# An antibody Fv against a TonB C-terminal domain-containing protein

A proline on a strand of the target, a TonB C-terminal domain-containing protein from Phyllobacteriaceae, lies against three aromatic side chains of the starting antibody Fv. All structures and binding outcomes here come from computation, not from experiment.

Target sequence: MKRLLLGLAFLTAAMLPAHAAETDAEFAQRLHQHLMTVRADERVIAVARDASPSNVTVEFRLDPEGKVGKPKIVHSILSQDAQKAILAALGDLPPILLNGYVAEATYQLPLRLEYTEPVPPAAPAQ

Starting Fv: VH: QVQLVQSGAEMKKPGASVKVSCKASGYTFAYYWMHWVRQAPGQGLEWMGWIFPVNGVTNYAQKFQDWVTMTRDTSINTAYMELRLRSDDTAVYYCARGGGISTFKVLKDWGQGTLVTVSS VL: DIQMTQSPSFLSASVGDRVTITCRASQGISNNLAWYQQKPGKAPKLLIYAASNLQRGVPSRFGGSGSGTEFTLTISSLQPEDFATYYCQQGKNEPITFGPGTKVEIK

A model of the two together, with the target as the first chain:
């Protein structure tokens, strides 16, 4: 009991953030960016062009190789057909490098899949 | 050392709106969920919703849908909660930072609270 | 929505006493439970997450246990600074919901 309370079984606390253990925020950023690559998928482009807003909150798992599995949408106002298209694209993503991060059973990420027309270079609108 | 510093107390009438700010420091603002929780005088805690700052996606408790708007400005690490006020909305309003991606519903760090008083 | 209840609503205890607070969820939440301490005029402070994990910086006299629908917070030796209200919170489903609180007074 005391050993588990001290976290001694988890030398990971002593494995030194200074030696590049990825932080939760850094992993969240990489994972978010990885999932957002579905914006290039034609199925997602079609959804985003036809519906605004194209926001979804996705629940999914990462397998030990970093492959997205069993994605489902837990919050969205999109039609079921639009949601199915997004889920198919998410399921086709290549694995993410876990970089020492242990796969969790289940993750949630809110995604904003707005379509951006390929337009002439303009100052970023904020 | 995470800090969440909220704007000052407000006194409003029913039908007005209030916009409470929450300025964050000491962490990477964009990739931690920001929650808003309120507490009426002498009462318990009531979750209002969250915002994911990198893209501004929100999820509101159904009670506050149509009444609350949560926004953020990542250039100044600040979250905002705007509420269209009714006479029973007197409360202290807190911002609270979620944990990391797998613990985002755990409210790790809290602002000092903003008292909003609604009097007719 | 998942309703959370707490017992007792109020307790009075002496310094050094062992204190136990119970939290119940209206449906199974696995270990998705957090405990918060709130002192008068202050924001809540996270004590325990995932039912039993002590938040960094929280004194070891605080402990949590339980799973499913029943959970406990234990203070093994009550100190004067533990005068506060304690809330449980489920994070299984949205909306996130809190228990009604347990007020602890030091005799």
């Amino acid at each position: 009991m005391k050993r588990l309370l001290l976290g001694l079984a988890f030398l990971t606390a002593a494995m030194l953030p200074a030696h590049a253990a990825e932080t939760d925020a850094e992993f969240a950023q990489r994972l978010h960016q990885h999932l957002m690559t579905v914006r290039a998928d034609e199925r997602v482009i079609a959804v985003a062009r036809d519906a605004s807003p194209s926001n979804v909150t996705v629940e999914f798992r990462l397998d030990p190789e970093g492959k997205v599995g069993k994605p489902k949408i837990v919050h969205s106002i999109l039609s079921q057909d639009a949601q199915k298209a997004i889920l198919a694209a998410l399921g086709d993503l290549p694995p993410i490098l876990l970089n020492g991060y242990v796969a969790e059973a289940t993750y949630q990420l809110p995604l904003r899949l707005e379509y951006t027309e390929p337009v002439p270079p303009a100052a970023p609108a904020q | 050392q995470v800090q969440l510093v909220q704007s000052g107390a407000e006194m409003k009438k029913p039908g007005a709106s209030v916009k409470v700010s929450c300025k964050a420091s000491g962490y990477t603002f964009a990739y931690y969920w920001m929650h808003w929780v309120r507490q009426a005088p002498g009462q318990g805690l009531e979750w209002m919703g969250w915002i994911f700052p990198v893209n501004g996606v929100t999820n509101y408790a159904q009670k506050f849908q149509d009444w609350v708007t949560m926004t953020r400005d990542t250039s100044i690490n600040t979250a905002y909660m705007e509420l269209r006020l009714r006479s029973d909305d007197t409360a202290v309003y807190y911002c609270a930072r979620g944990g990391g991606i797998s613990t985002f519903k755990v409210l790790k760090d809290w602002g000092q609270g903003t008292l909003v008083t609604v009097s007719s | 929505d998942i309703q959370m209840t707490q017992s007792p609503s109020f307790l009075s205890a002496s310094v050094g006493d062992r204190v136990t607070i119970t939290c119940r969820a209206s449906q199974g939440i696995s270990n998705n439970l957090a405990w918060y301490q709130q002192k008068p005029g202050k924001a809540p402070k996270l004590l325990i997450y995932a039912a039993s994990n002590l938040q960094r910086g929280v004194p070891s006299r605080f402990g949590g246990s339980g799973s499913g629908t029943e959970f406990t917070l234990t203070i093994s030796s009550l100190q004067p600074e533990d005068f506060a209200t304690y809330y449980c919170q489920q994070g299984k489903n949205e909306p996130i919901t809190f228990g009604p609180g347990t007020k602890v007074e030091i005799k």

Fv residues are marked HC (heavy chain) or LC (light chain) and numbered sequentially along each chain, without an antibody numbering scheme. Each variant is compared with the parent sequence, the best design so far.

Initially, HC Trp33, Trp50 and Phe52 surround that proline, target Pro110, while HC Tyr31 lies along a neighboring target helix.

## HC phenylalanine in place of Tyr31, leucine in place of Asn55, arginine in place of Phe104

Following these changes, the complex is predicted to be less stable. In the parent, HC Tyr31 (CDR-H1) hydrogen-bonds to target His32, HC Asn55 (CDR-H2) to the target Pro110 backbone, and HC Phe104 (CDR-H3) rests against target Gln108. Phenylalanine and leucine cannot form side-chain hydrogen bonds, which may matter, but the variant has no reliable pose.

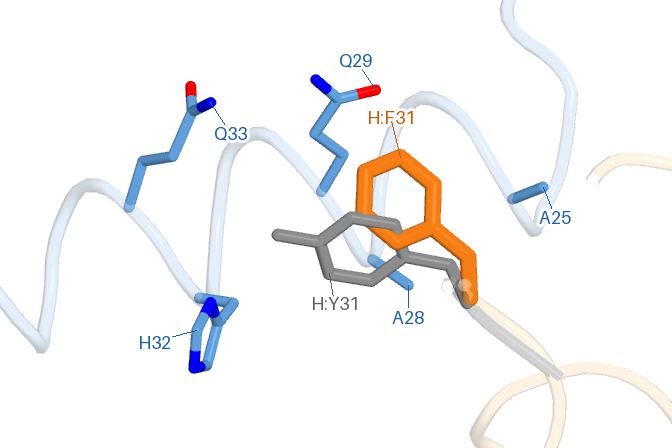
HC phenylalanine in place of Tyr31, laid onto the parent's pose near target Gln29 and His32, with the old side chain gray, the new one orange and target residues blue. Here and below, any dashes link polar atoms that lie close in one sampled model; the text goes by what most predictions agree on, which may be fewer bonds.

## HC leucine in place of Ser102

If this change is applied, predicted binding rises sharply. The CDR-H3 serine has no consistent contact, whereas leucine reaches target Val102, Ala105 and Tyr107, probably burying nonpolar surface that serine leaves exposed. The variant becomes the parent sequence.

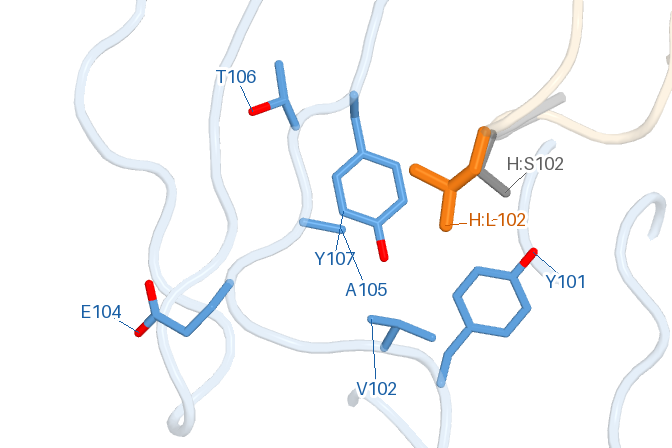
HC leucine in place of Ser102, with target Val102, Ala105 and Tyr107.

## HC aspartate in place of Phe52, glycine in place of Asn55, proline in place of Leu102

The predicted outcome, relative to the parent, is a large loss. The changes remove a ring from target Pro110, an amide from the adjoining backbone and a leucine from target Tyr107. Proline also constrains the loop. With no dependable pose, the cause remains open.

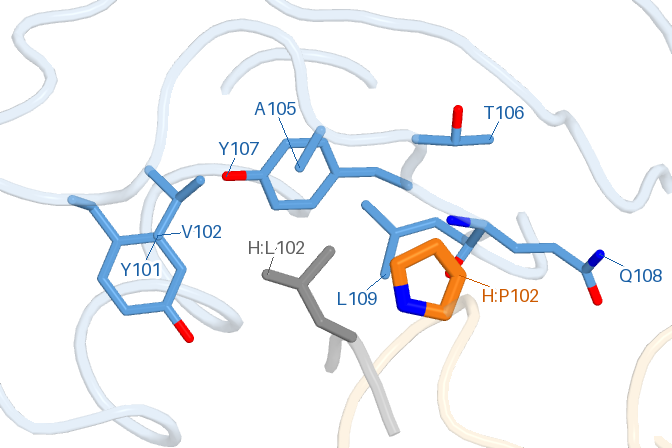
HC proline in place of Leu102, laid onto the parent's pose near target Val102 and Tyr107.

## HC serine in place of Leu102; LC tyrosine in place of Gly91, aspartate in place of Glu94

Predicted affinity after these changes is greatly reduced, and the pose is uncertain. Giving up the leucine's nonpolar contacts may contribute. The CDR-L3 positions offer few clues: in the parent, LC Gly91 has no regular contact and LC Glu94 only grazes target Gln108.

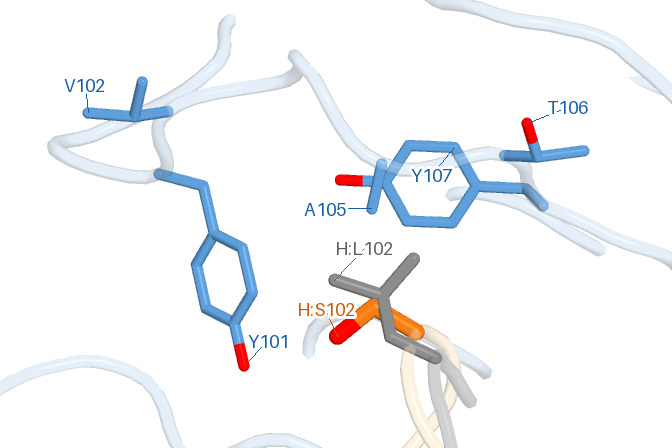
HC serine in place of Leu102, with target Val102, Ala105 and Tyr107.

## HC histidine in place of Tyr32, phenylalanine in place of Trp50, threonine in place of Phe52

This combination seems to diminish modelled affinity greatly. HC Tyr32 contacts target Ala25 in the parent, and the other two residues contact target Pro110. Aromatic faces pack well against proline, so shrinking one and removing another is plausibly costly, although no clear pose confirms this.

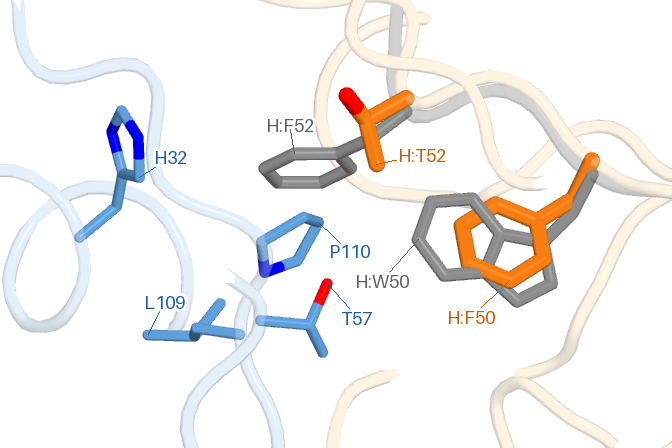
HC threonine in place of Phe52 and phenylalanine in place of Trp50, laid onto the parent's pose near target Pro110.

## HC serine in place of Leu102, asparagine in place of Phe104; LC tyrosine in place of Gly91

With these changes, the modelled complex is about equally stable. Of the leucine's partners, serine keeps only target Tyr107, and LC Tyr91 finds none. HC Asn104 trades packing for a hydrogen bond to the target Gln108 backbone, and HC Trp33 and Lys105 also engage that glutamine. These gains may offset the lost packing, which includes contacts with target Ala25 and Leu109. The parent is retained.

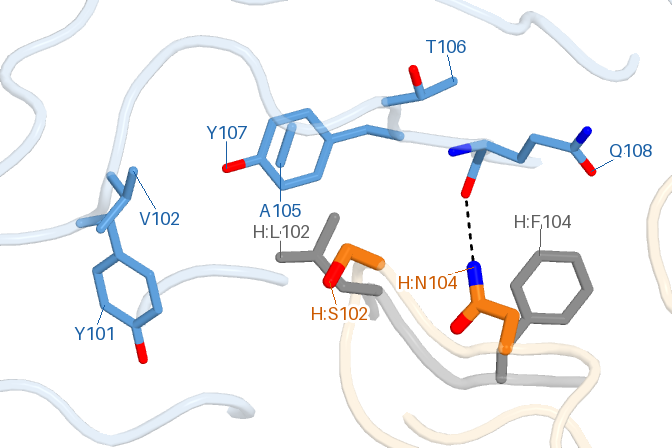
HC serine in place of Leu102 and asparagine in place of Phe104, with target Tyr107 and Gln108.

## HC glutamine in place of Trp50, methionine in place of Ile101, histidine in place of Leu102

If these changes are made, binding is expected to fall steeply. The parent's HC Ile101 bridges helix and strand, touching target Ala28, Tyr107 and Leu109. Methionine is more flexible, and the other replacements bring polar groups to nonpolar contacts. Any of these could matter, as no trustworthy pose emerges.

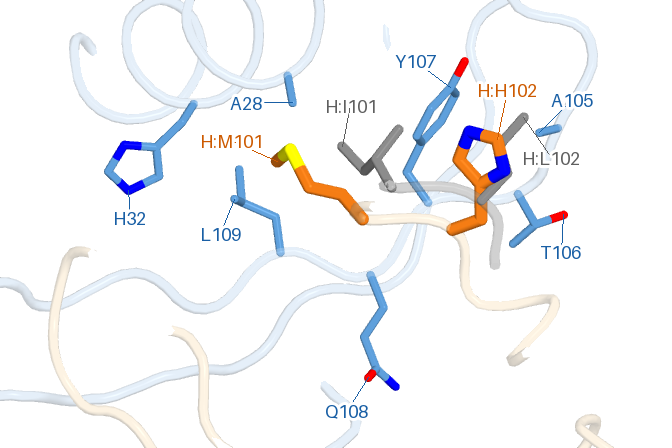
HC methionine in place of Ile101 and histidine in place of Leu102, with target Ala28, Tyr107 and Leu109.

## HC tyrosine in place of Asn55, valine in place of Ile101, tryptophan in place of Leu102

Against the parent, the computed result is a large loss. Valine shortens the bridging side chain, while bulky rings replace the amide beside target Arg112 and the leucine beside target Tyr107. Poor fit is possible, but the pose is unresolved.

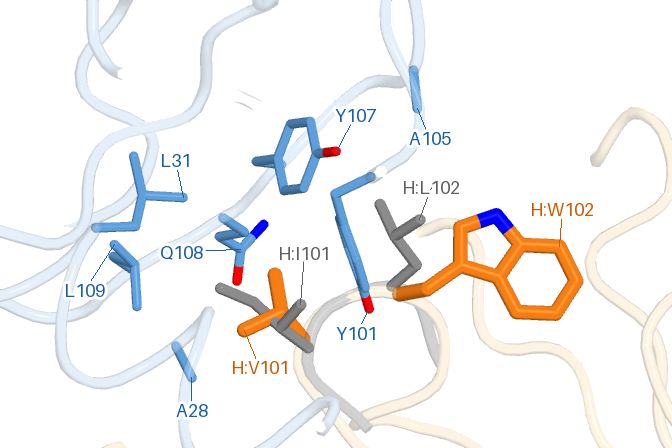
HC tryptophan in place of Leu102 and valine in place of Ile101, laid onto the parent's pose near target Ala28 and Tyr107.

## HC aspartate in place of Asn55 and of Lys108; LC aspartate in place of Asn31

Affinity after these changes is predicted to improve. HC Asp55 gives up the hydrogen bond to the target Pro110 backbone, keeps the asparagine's contacts with target Arg112, and gains hydrogen bonds to target His32 and the Arg112 backbone. A carboxylate plausibly suits these neighbors. The other two positions lack stable contacts before and after, but they also add negative charge, so credit cannot be assigned. All three changes are carried forward.

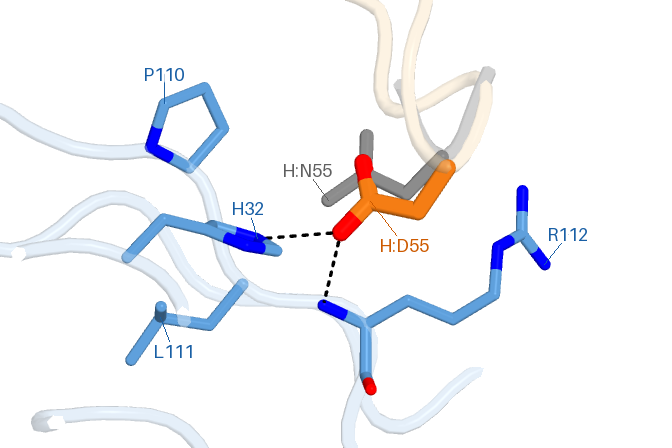
HC aspartate in place of Asn55, with target His32, Pro110 and Arg112.

## HC valine in place of Phe52, phenylalanine in place of Leu102, arginine in place of Phe104

These changes appear to weaken predicted affinity greatly, leaving no credible pose. HC Phe52 now spans target His32, Leu109 and Pro110 in the parent, a reach that valine probably lacks. The other changes add bulk beside target Tyr107 and charge beside target Gln108.

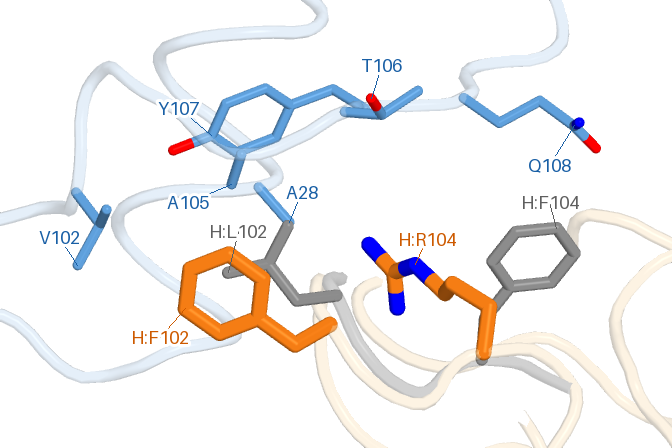
HC phenylalanine in place of Leu102 and arginine in place of Phe104, laid onto the parent's pose near target Tyr107 and Gln108.

## HC isoleucine in place of Tyr31, leucine in place of Phe52, tyrosine in place of Gly100

Following these changes, the complex is computed to be far less stable. Two rings are lost, including the tyrosine lying along target Ala25, Ala28, Gln29 and His32. A new ring may crowd CDR-H3, where glycine just brushes target Asp24. The pose is too uncertain to separate these effects.

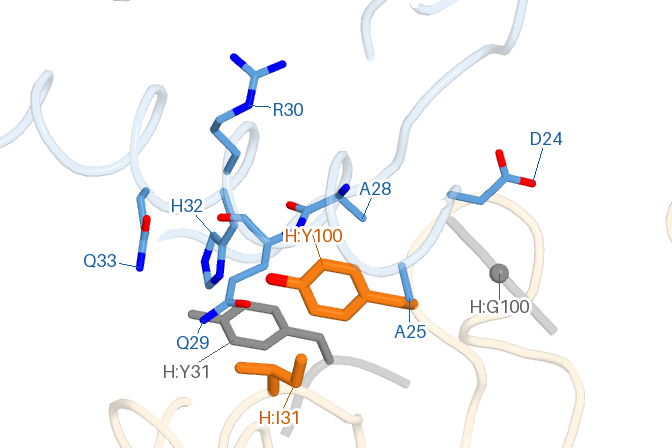
HC isoleucine in place of Tyr31 and tyrosine in place of Gly100, with target Asp24, Ala28 and His32.

## HC histidine in place of Asp55, methionine in place of Gly56, threonine in place of Ile101

If these changes are applied, modelled binding drops sharply, with no settled pose. Histidine removes the carboxylate near target His32 and Arg112, and methionine adds bulk where glycine skims that arginine. Threonine brings a hydroxyl toward target Ala28 and Leu109, probably a poor match.

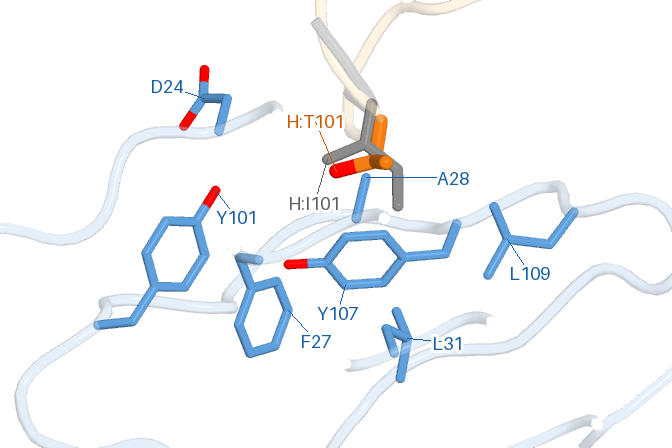
HC threonine in place of Ile101, with target Ala28, Tyr107 and Leu109.

## HC isoleucine in place of Val57, alanine in place of Gly98, asparagine in place of Phe104

The predicted outcome relative to the parent is a gain. HC Ile57 keeps the valine's contacts with target Asn55, Pro110 and Arg112 and adds Leu111. HC Asn104 packs against target Gln108, as phenylalanine does, and also hydrogen-bonds to it. Position 98 stays out of contact.

Elsewhere, HC Trp33 gains target Thr57 and Gln108 and HC Ile101 gains target Asp24, while HC Tyr32, Phe52 and Asp55 each give up a contact. Fuller coverage of the strands may explain the gain, though no change is isolated. All three enter the parent sequence.

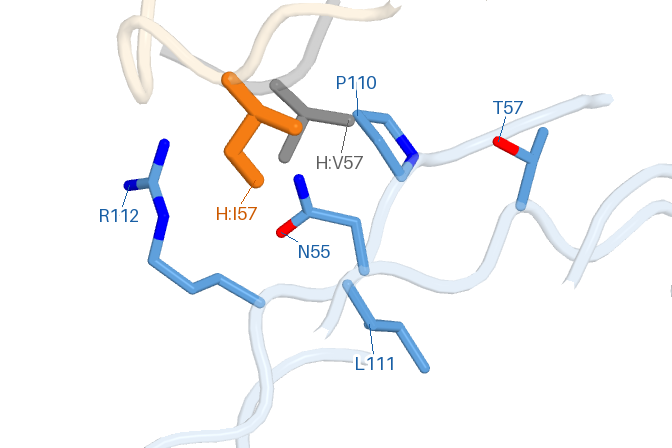
HC isoleucine in place of Val57, with target Pro110, Leu111 and Arg112.

## HC isoleucine in place of Val54, valine in place of Leu102, leucine in place of Asn104

Computed affinity after these changes is much reduced, and the pose shifts. The parent's HC Leu102 now contacts target Ala28, Leu31 and Tyr107 and forms a backbone hydrogen bond with Gln108, whereas valine meets target Leu8. HC Leu104 loses target Gln108, and HC Ile54 loosens the contact with target His32. This suggests that CDR-H3 helps hold the orientation.

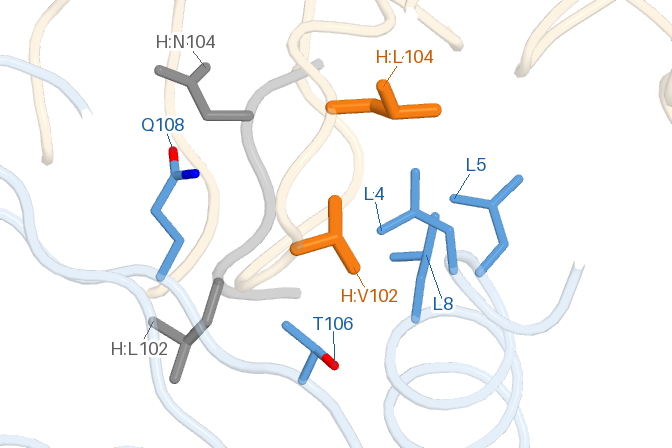
HC valine in place of Leu102 and leucine in place of Asn104, with the parent laid onto the variant's pose near target Leu8 and Gln108.

## LC tyrosine in place of Gly91

This change seems to leave predicted affinity intact. Neither residue holds a target contact, and the hydrogen bond between HC Asn104 and target Gln108 disappears without evident cost. The glycine is retained.

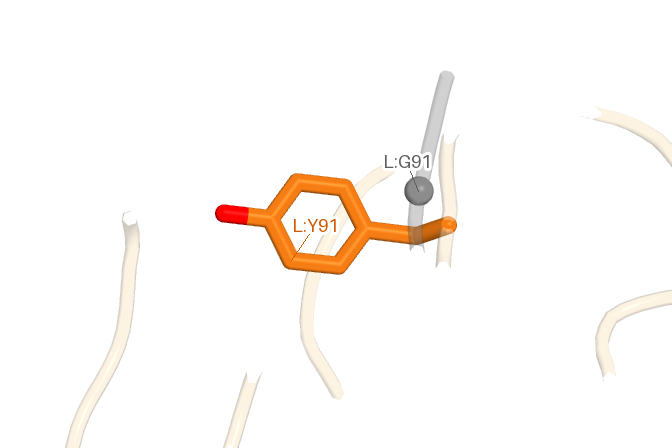
LC tyrosine in place of Gly91, with no target residue close enough to draw.

## HC serine in place of Lys105, alanine in place of Val106; LC aspartate in place of Ser52

Following these changes, the complex is predicted to be about as stable. Serine loses the lysine's salt bridge to target Glu59, and the other positions stay off the interface. The salt bridge therefore appears dispensable in this combination. The parent is retained.

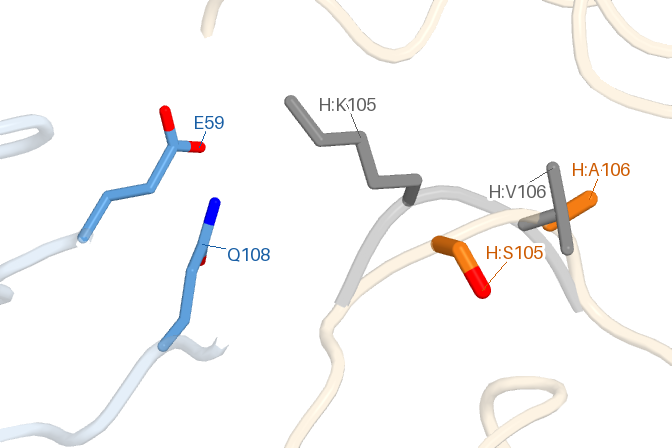
HC serine in place of Lys105 and alanine in place of Val106, with target Glu59 and Gln108.

## What the target wants from a binder

The best design carries HC Asp55, Ile57, Ala98, Leu102, Asn104 and Asp108, with LC Asp31. It is predicted to bind far better than the starting Fv, through a confidently modelled interface.

Final Fv: VH: QVQLVQSGAEMKKPGASVKVSCKASGYTFAYYWMHWVRQAPGQGLEWMGWIFPVDGITNYAQKFQDWVTMTRDTSINTAYMELRLRSDDTAVYYCARAGGILTNKVLDDWGQGTLVTVSS VL: DIQMTQSPSFLSASVGDRVTITCRASQGISDNLAWYQQKPGKAPKLLIYAASNLQRGVPSRFGGSGSGTEFTLTISSLQPEDFATYYCQQGKNEPITFGPGTKVEIK

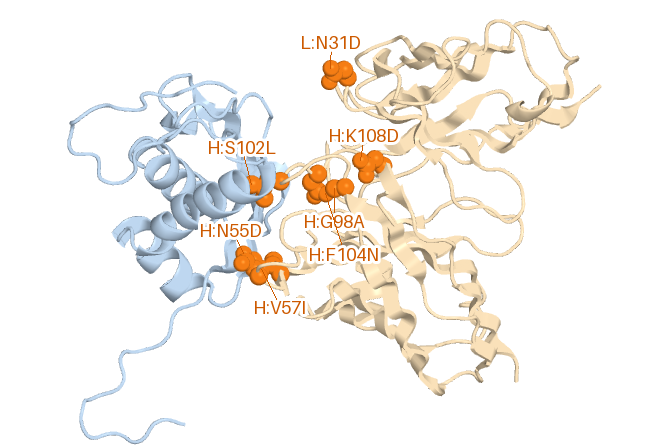
The final complex, with the target pale blue, the binder pale orange and side chains that differ from the start as orange spheres.

The predictions favor a heavy-chain interface spanning the target's helix and strands. They favor aromatic HC Trp33, Trp50 and Phe52 around target Pro110, HC Tyr31 along the helix, and aliphatic side chains at HC 57, 101 and 102. Leucine at 102 is the only gain traced to a single change, although serine is tolerated in one combination that includes HC Asn104. Small polar side chains suit the remaining sites: HC Asp55 beside target His32 and Arg112, and HC Asn104 beside target Gln108.

The predictions argue against removing those rings, replacing HC Ile101, or placing proline or an aromatic residue at HC 102. Each warning rests on combined changes, so it applies less firmly to any single position.